Student: The target is a GrpB family protein from Gemella, whose site mixes oily side chains with acids and bases. How does a binder cover such a surface without stranding charges away from water?

The target sequence: MNKLLKEKDFKRKFPIKLVKHKSEWITSYEDEKINLLDILKQYKVTLYHIGSTAIPNIYSKDIIDIILEINKSNDFDSIIDILNVEWKLRWKEDNRAFLVKGYGEDGFQTKVYHLHIRKKGDIEEVKFRDVLIKNPKIAKQYERLKLDLELTYKYDREGYTAGKTKFIKDIIKRYSLHK

The starting minibinder, 64 residues long: MEEEEEESEDLQEYRRKKREYERLKERLERDGESMSPEELEELLEEMKEILRFLLYFMEYHQPF

Co-folded model of the target and the binder:
């Protein structure tokens, strides 16, 4: 039994893979938004489509990222418990939670969703999205950076994520309303 | 120079899991050919679960 082949198989299941913009990402988000609002109709929440799938005409990982902003902090635990029936909770802290949906047993799914539970105001990703939507040249710079990082860090998500951090922070700072 | 934030408990846990993964990888390289099929399967499943944790940590902290 070749231990190197088994180790390589693990890493190969989780490559960085950027794909051309899919027009169906918006409808996939809107369908899931309707579902989430129905599940959570007793609560005051706001939903945002974030990440590169929310930005026109750029390459993105084929994952729909959603922020669910909770209006009342005391609803945090109950909202997560309700969601954890259909969604799988992967990470929970005092102020944030992370749930996923759409992953299959073999690692392939046609629609994969990441749900980021946030307390009120913890939505900096929306600001980044809005800047890129309003500034297509900045969006293309971000796309170029991500494509270069994909080539360098195909099987190294930490390296890929770290490579984006300065760009993201610089853009948020440049367009910040905070002083 | 910008001040760096104090390392969070989550980042410390990430680094512990990353070190654990590297230790399992070393064990696999050292002992893998002498392991029973059952032992090997358990080791590889543990490594796979740690990689999933590391994957979700990145997606959780920077969904941009």
């Amino acid at each position: 039994m070749n231990k190197l082949l088994k180790e390589k198989d693990f890493k190969r299941k989780f490559p960085i893979k950027l794909v051309k913009h899919k027009s169906e990402w918006i409808t996939s988000y809107e369908d899931e938004k309707i579902n989430l609002l129905d599940i959570l109709k007793q609560y005051k929440v706001t939903l945002y489509h974030i990440g590169s799938t929310a930005i026109p005409n750029i390459y993105s990982k084929d994952i729909i990222d959603i922020i669910l902003e909770i209006n009342k902090s005391n609803d945090f635990d109950s909202i997560i418990d309700i969601l954890n029936v259909e969604w799988k909770l992967r990470w929970k802290e005092d102020n944030r939670a992370f749930l996923v949906k759409g992953y299959g047993e073999d690692g392939f799914q046609t629609k994969v969703y990441h749900l980021h539970i946030r307390k009120k105001g913890d939505i900096e990703e929306v600001k980044f999205r809005d800047v890129l939507i309003k500034n297509p040249k900045i969006a293309k710079q971000y796309e170029r950076l991500k494509l270069d990082l994909e080539l360098t860090y195909k099987y190294d998500r930490e390296g890929y994520t770290a490579g984006k951090t300065k760009f993201i922070k610089d853009i948020i700072k440049r367009y910040s309303l905070h002083k | 120079m910008e001040e760096e934030e104090e390392e969070s408990e989550d980042l410390q846990e990430y680094r512990r899991k990353k070190r654990e993964y590297e230790r399992l990888k070393e064990r696999l390289e050292r002992d893998g050919e002498s392991m029973s099929p059952e032992e090997l399967e358990e080791l590889l499943e543990e490594m796979k679960e740690i990689l999933r944790f590391l994957l979700y940590f990145m997606e959780y902290h920077q969904p941009f």

Tutor: We can compare changes against the parent, meaning the best design so far. Every complex here is modelled, so structures and binding outcomes alike are predictions rather than measurements.

Student: Round one makes Leu28Ile in the binder's first helix, and Leu44Met, Tyr56Arg and Tyr60Leu in its second. The start has no reliable pose to read contacts from. Is this bad news for binding?

Tutor: Yes, predicted binding suffers, so the start remains the parent. This variant has no dependable pose either, so contacts can't explain it.

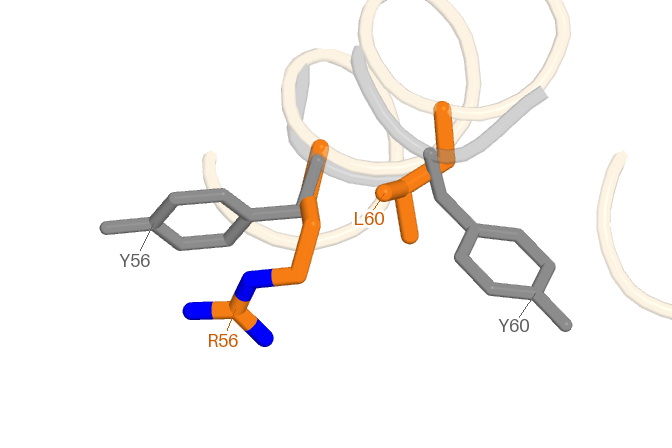
Tyr60Leu and Tyr56Arg, with the old binder laid onto the new pose, old side chains gray and new ones orange; target residues, otherwise blue, are too distant to draw. In every panel, a dashed line is a polar contact in that particular model; the discussion ignores those that don't recur across predictions.

Student: Round two makes Phe53Gln, Tyr56Ala and Glu59Asp in the second helix, and Phe64Tyr in the tail. Does that sacrifice binding strength?

Tutor: No, predicted strength improves greatly, and this becomes the parent. Gln53 hydrogen-bonds with target Arg90 and Trp91, Ala56 fits against Arg90 and Phe98, and Asp59 forms salt bridges with target Lys61 and Arg157. Tyr64 lies among target Glu125, Phe128, Ile168 and Ile172, hydrogen-bonding to Glu124. Less bulk and well-placed polar groups may let the helix settle, but no single change can take the credit.

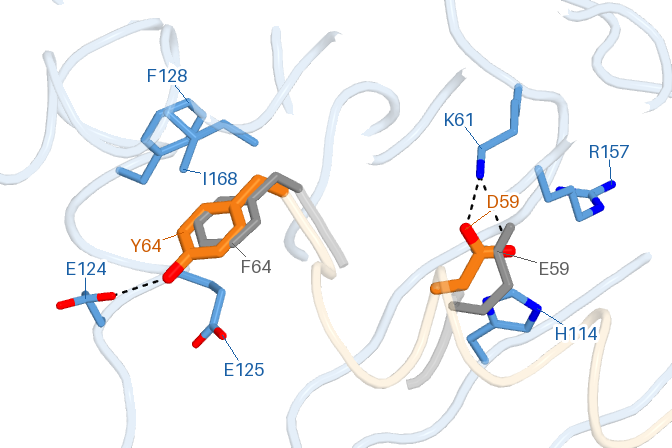
Phe64Tyr and Glu59Asp, with target Lys61, Glu124, Phe128 and Arg157.

Student: Round three makes Tyr14Leu, Glu33Asp, Lys48Thr and Gln62His. On the target, Tyr14 touches Trp91 and Glu158, Glu33 pairs with Lys3, Lys48 meets Phe10, and Gln62 hydrogen-bonds to Thr165. What happens to binding?

Tutor: It is predicted to get much weaker, and the parent stays. No trustworthy pose remains, so the damage can't be traced to one change.

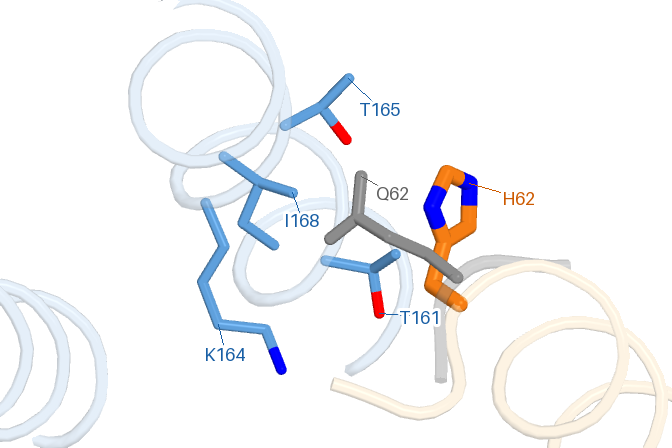
Gln62His, with target Thr161, Lys164, Thr165 and Ile168.

Student: For round four, imagine only Arg52Phe. This second-helix arginine touches target Phe10 and Arg90 and pairs with Glu105. How would affinity compare?

Tutor: Predicted affinity is higher, and the change is kept. The ring contacts target Phe10, Phe14, Arg90, Tyr103 and Gly104, while binder Lys48 takes over the salt bridge. Phenylalanine probably suits this aromatic patch, and it removes a positive charge beside target Arg90.

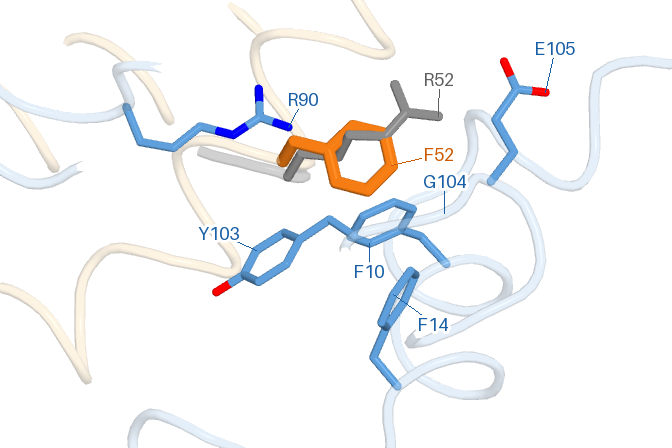
Arg52Phe, with target Phe10, Phe14, Arg90, Tyr103 and Glu105.

Student: Suppose round five introduces Leu43Ala and Gln62Met. Leu43 has no lasting contact, while Gln62, in the tail, touches target Thr161, Thr165 and Ile168. What would happen?

Tutor: Binding would likely improve, by prediction, and both changes carry forward. Met62 keeps Thr161 and Ile168 but gives up the Thr165 hydrogen bond, and Ala43 has no steady partner. An oilier side chain may suit target Ile168, though alanine could also contribute.

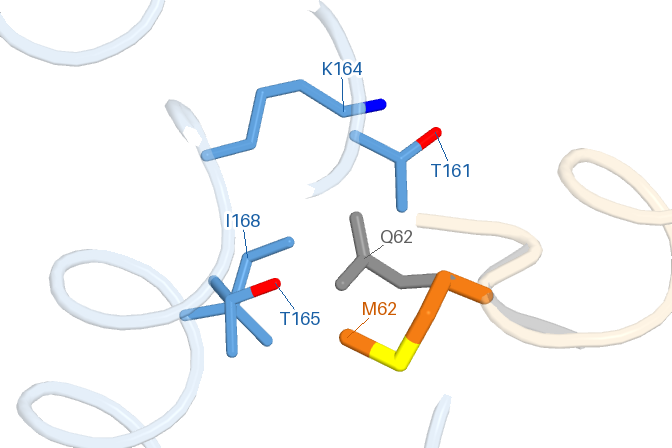
Gln62Met, with target Thr161, Lys164, Thr165 and Ile168.

Student: Round six is Leu44Glu, where the second helix rests on target Leu4. Is that bad news?

Tutor: No, the prediction is neutral, and the parent stays. Glu44 only grazes target Lys6, suggesting that the leucine contact matters little.

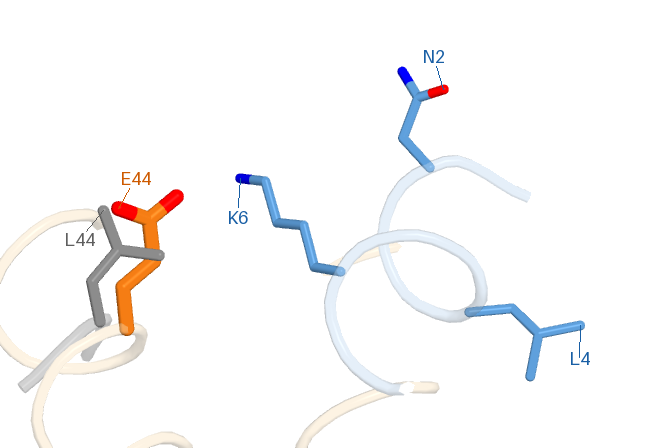
Leu44Glu, with target Asn2, Leu4 and Lys6.

Student: Round seven makes Asp10Leu, Lys48Phe, Leu54Met and Asp59Asn. The old residues respectively sit near target Glu93, pair with Glu105, brush Trp91 and pair with Lys61. Is strength sacrificed?

Tutor: Yes, predicted strength falls, so none is kept. Leu10 reaches target Trp91 and Glu93, Phe48 lies against the stretch from target Lys3 to Phe10, and Met54 has no steady contact. Asn59 trades the Lys61 salt bridge for a hydrogen bond. Lost charge pairing may outweigh the added packing.

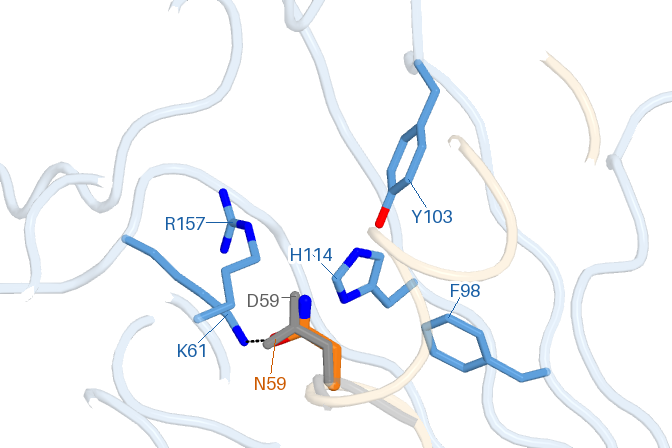
Asp59Asn, with target Lys61, His114 and Arg157.

Student: Round eight makes Glu22Ala and Tyr60Met. Glu22 is near target Glu7. Tyr60 lies against target Trp91, Arg96, Ala97 and Phe98 and hydrogen-bonds to Glu93. What happens if we go with these?

Tutor: Modelled binding gets weaker, and the parent stands. Ala22 makes no lasting contact, while Met60 keeps the same neighbours without the hydrogen bond. Losing tyrosine's ring and hydroxyl is a plausible cause, although the changes aren't separated.

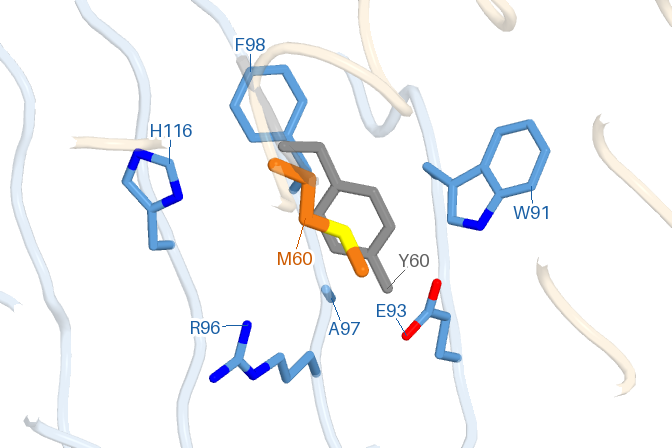
Tyr60Met, with target Trp91, Glu93, Arg96 and Phe98.

Student: Round nine differs from the parent only by Met58Phe, where the second helix touches target Arg157, Glu158 and Thr161. How does affinity compare?

Tutor: Predicted affinity is comparable, so methionine stays. The ring meets the same three residues. Binder Tyr14 and Lys18 lose target Glu158, while Lys18 gains target Glu7, so the shifts may cancel.

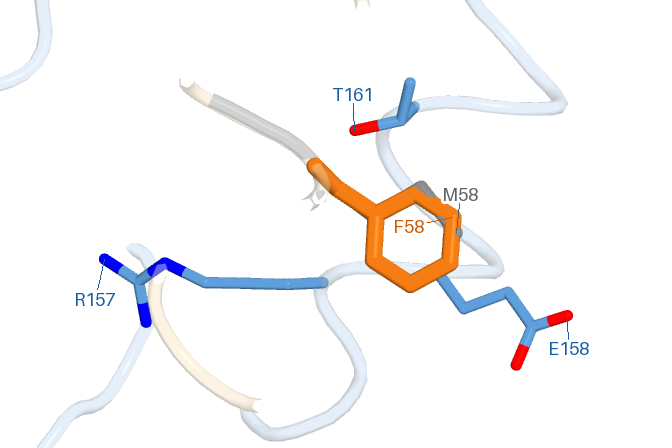
Met58Phe, with target Arg157, Glu158 and Thr161.

Student: Suppose round ten brings Glu4Tyr and Lys48Leu. Glu4, in the opening loop, has no steady partner, and Lys48 pairs with target Glu105. What would follow?

Tutor: Probably little change in computed binding, and neither is adopted. Tyr4 finds no partner, while Leu48 rests on target Phe10 and Glu105. Packing may make up for this salt bridge.

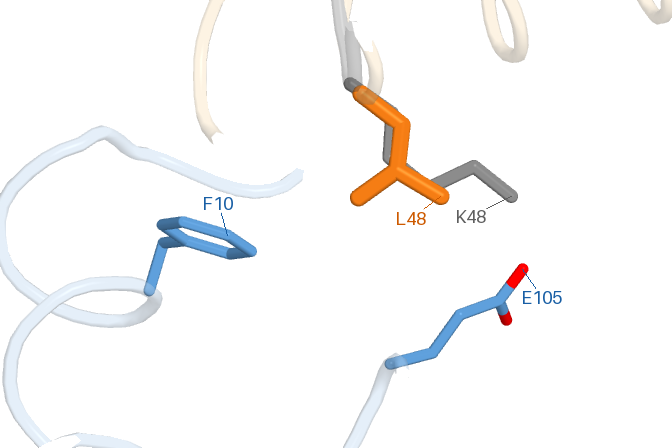
Lys48Leu, with target Phe10 and Glu105.

Student: Round eleven makes Asp10Pro, Lys48Leu, Phe52Leu and Tyr64Phe. On the target, Asp10 neighbours Glu93, Lys48 pairs with Glu105, Phe52 covers the aromatic patch, and Tyr64 bonds to Glu124. Frankly, is this bad news?

Tutor: Yes, predicted binding suffers, and the set is dropped. Leu52 loses target Phe10 and Tyr103, and Phe64 keeps its packing but loses the Glu124 hydrogen bond. Pro10 touches Glu93 but could disturb the first helix. Any of these might contribute, whereas Leu48 appears tolerable in round ten.

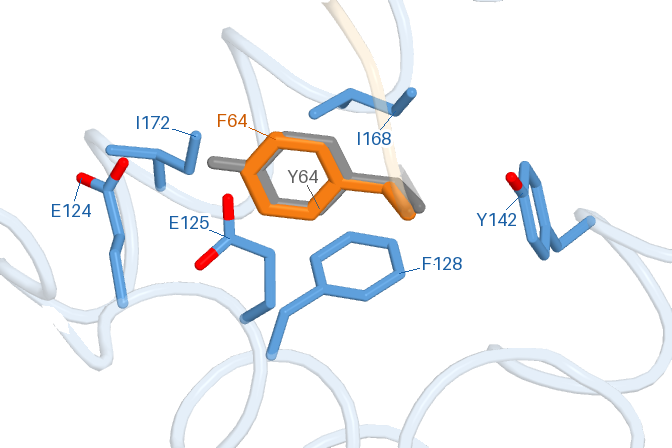
Tyr64Phe, with target Glu124, Phe128, Tyr142 and Ile168.

Student: Round twelve makes Lys18Pro, Tyr21Phe, Glu49Asp and Tyr60Phe. On the target, Lys18 pairs with Glu158, Tyr21 bonds to Leu5's backbone, Glu49 pairs with Lys88 and Arg90, and Tyr60 bonds to Glu93. Does this cost strength?

Tutor: Yes, computed strength drops, and the parent holds. Asp49 keeps both salt bridges, but Pro18 loses the Glu158 pairing and neither phenylalanine retains its tyrosine's hydrogen bond. Binder Tyr64 also loses its bond to Glu124. These losses, or proline straining the helix, could explain it.

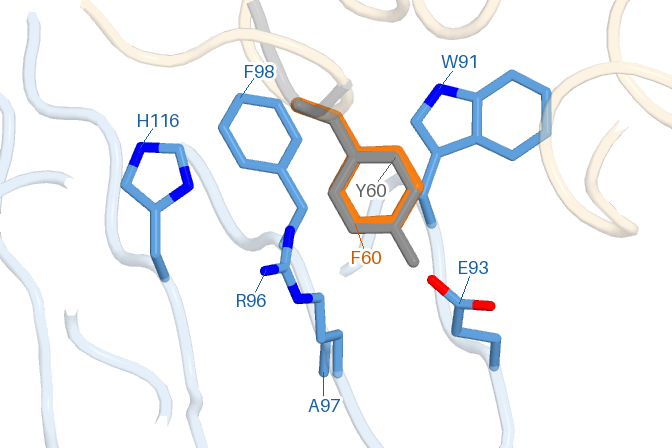
Tyr60Phe, with target Trp91, Glu93, Arg96 and Phe98.

Student: Round thirteen is Leu55Gln. This second-helix leucine nestles among target Phe10, Phe14, Tyr103 and Arg157. What happens to binding?

Tutor: It is predicted to become far weaker, so leucine stays. Gln55 touches Phe10 and hydrogen-bonds to Phe14's backbone, but the other packing disappears. One bond probably can't repay placing a polar amide among oily rings.

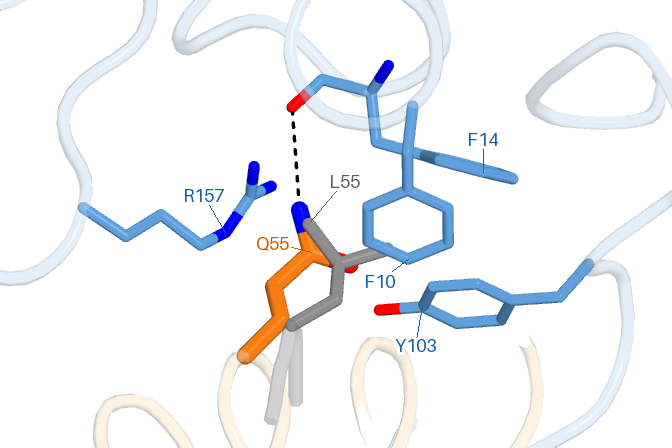
Leu55Gln, with target Phe10, Phe14, Tyr103 and Arg157.

Student: For round fourteen, imagine Tyr14Phe with Leu55Met. Leu55 occupies that same patch, and binder Tyr14 touches target Trp91 and hydrogen-bonds to Glu158. How would affinity compare?

Tutor: Predicted affinity is lower, and neither is kept. The new ring retains its packing without the hydrogen bond, and Met55 loses target Arg157. Round nine loses that bond without a net cost, which hints that leucine's branched shape matters more here.

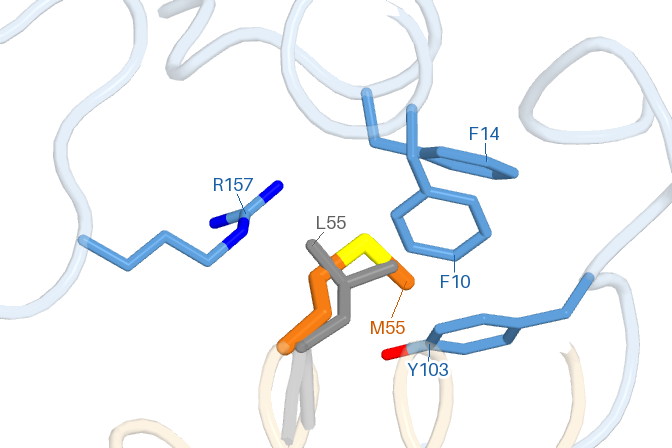
Leu55Met, with target Phe10, Phe14, Tyr103 and Arg157.

Student: Suppose round fifteen introduces Glu5Asp, Ala43Leu, Met47Ile and Met58Phe. The first two positions lack steady contacts, Met47 skims target Leu4 and Leu5, and Met58 meets target Arg157, Glu158 and Thr161. What would happen?

Tutor: Little change in binding is expected, and the parent remains. Asp5 and Leu43 find no partners, Ile47 rests on target Leu5, and Phe58 keeps methionine's neighbours. These positions seem tolerant.

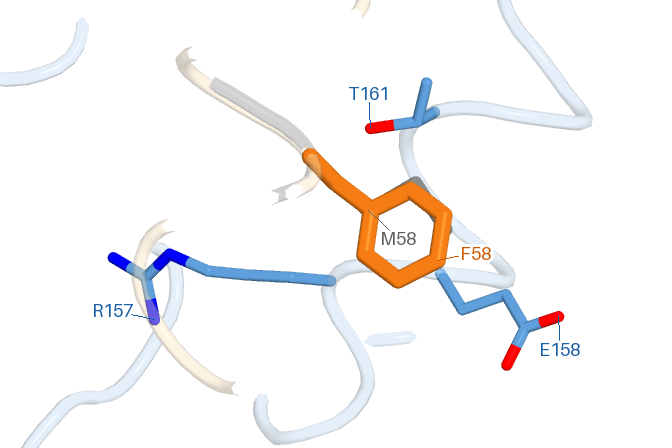
Met58Phe, with target Arg157, Glu158 and Thr161.

Student: Round sixteen is Tyr60Leu alone, replacing the ring that lies on the target's strands and bonds to Glu93. Is that bad news?

Tutor: Yes, predicted binding suffers badly, so tyrosine stays. Leu60 still touches target Trp91, Arg96, Ala97 and Phe98 and adds a backbone hydrogen bond to Arg96, but loses Glu93 entirely. All three replacements at this position in the docked binder lack the Glu93 bond, suggesting that tyrosine's reach and hydroxyl matter.

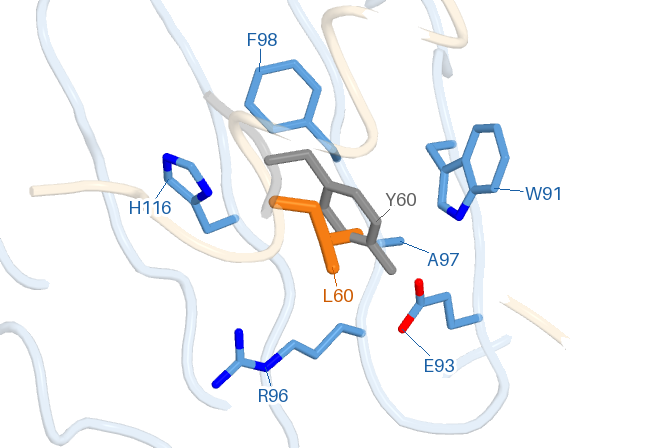
Tyr60Leu, with target Trp91, Glu93, Arg96 and Phe98.

Student: Round seventeen makes Lys18Glu, Glu22Val, Glu49Phe and Leu55Phe. On the target, Lys18 pairs with Glu158, Glu22 neighbours Glu7, Glu49 pairs with Lys88 and Arg90, and Leu55 fills the aromatic patch. What happens with these?

Tutor: Modelled binding gets far weaker, and the parent stays. The pose shifts, Glu18 faces the like charge of Glu158, and Val22 and Phe49 have no steady partners. Phe55 keeps only target Phe14 and Arg157. Repulsion, lost salt bridges and extra bulk may all contribute.

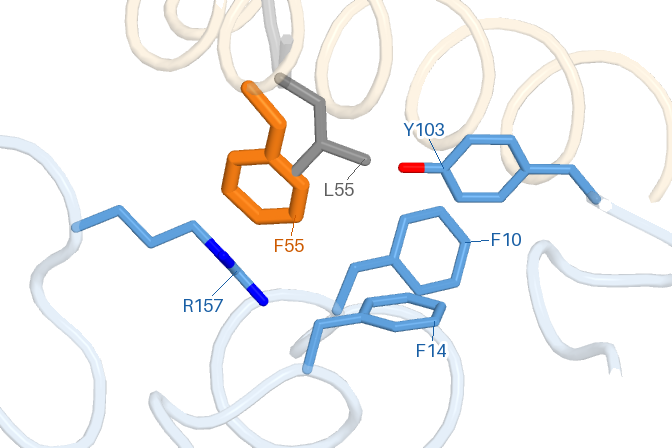
Leu55Phe, with target Phe10, Phe14, Tyr103 and Arg157.

Student: Which design comes out best?

Tutor: The one from round five, predicted to bind far better than the start. It carries Leu43Ala, Arg52Phe, Phe53Gln, Tyr56Ala, Glu59Asp, Gln62Met and Phe64Tyr.

Its sequence: MEEEEEESEDLQEYRRKKREYERLKERLERDGESMSPEELEEALEEMKEILFQLLAFMDYHMPY

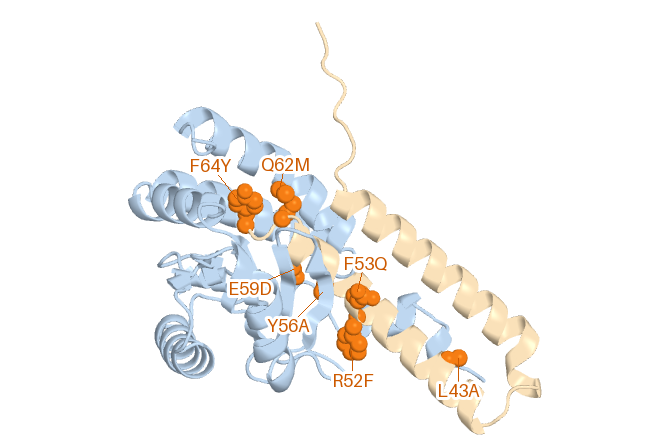
The whole final complex, with the target pale blue, the binder pale orange and side chains that differ from the start as orange spheres.

Student: So what does this target want from a binder?

Tutor: The predictions favor an interface carried mainly by the second helix and tail. Single changes give the clearest support to Phe52 and Leu55 against target Phe10, Phe14 and Tyr103, and to Tyr60 lying across the strands with its hydroxyl reaching target Glu93.

Grouped changes suggest polar Gln53, small Ala56, oily Met62, and Tyr64 bonding to target Glu124. They also point to acids at binder positions 49, facing target Lys88 and Arg90, and 59, facing target Lys61. Binder positions 44, 48 and 58 look more forgiving.

The predictions argue against a polar residue at 55 or a leucine at 60. More tentatively, they disfavor other replacements at those two positions, prolines in the first helix, and an acid facing target Glu158.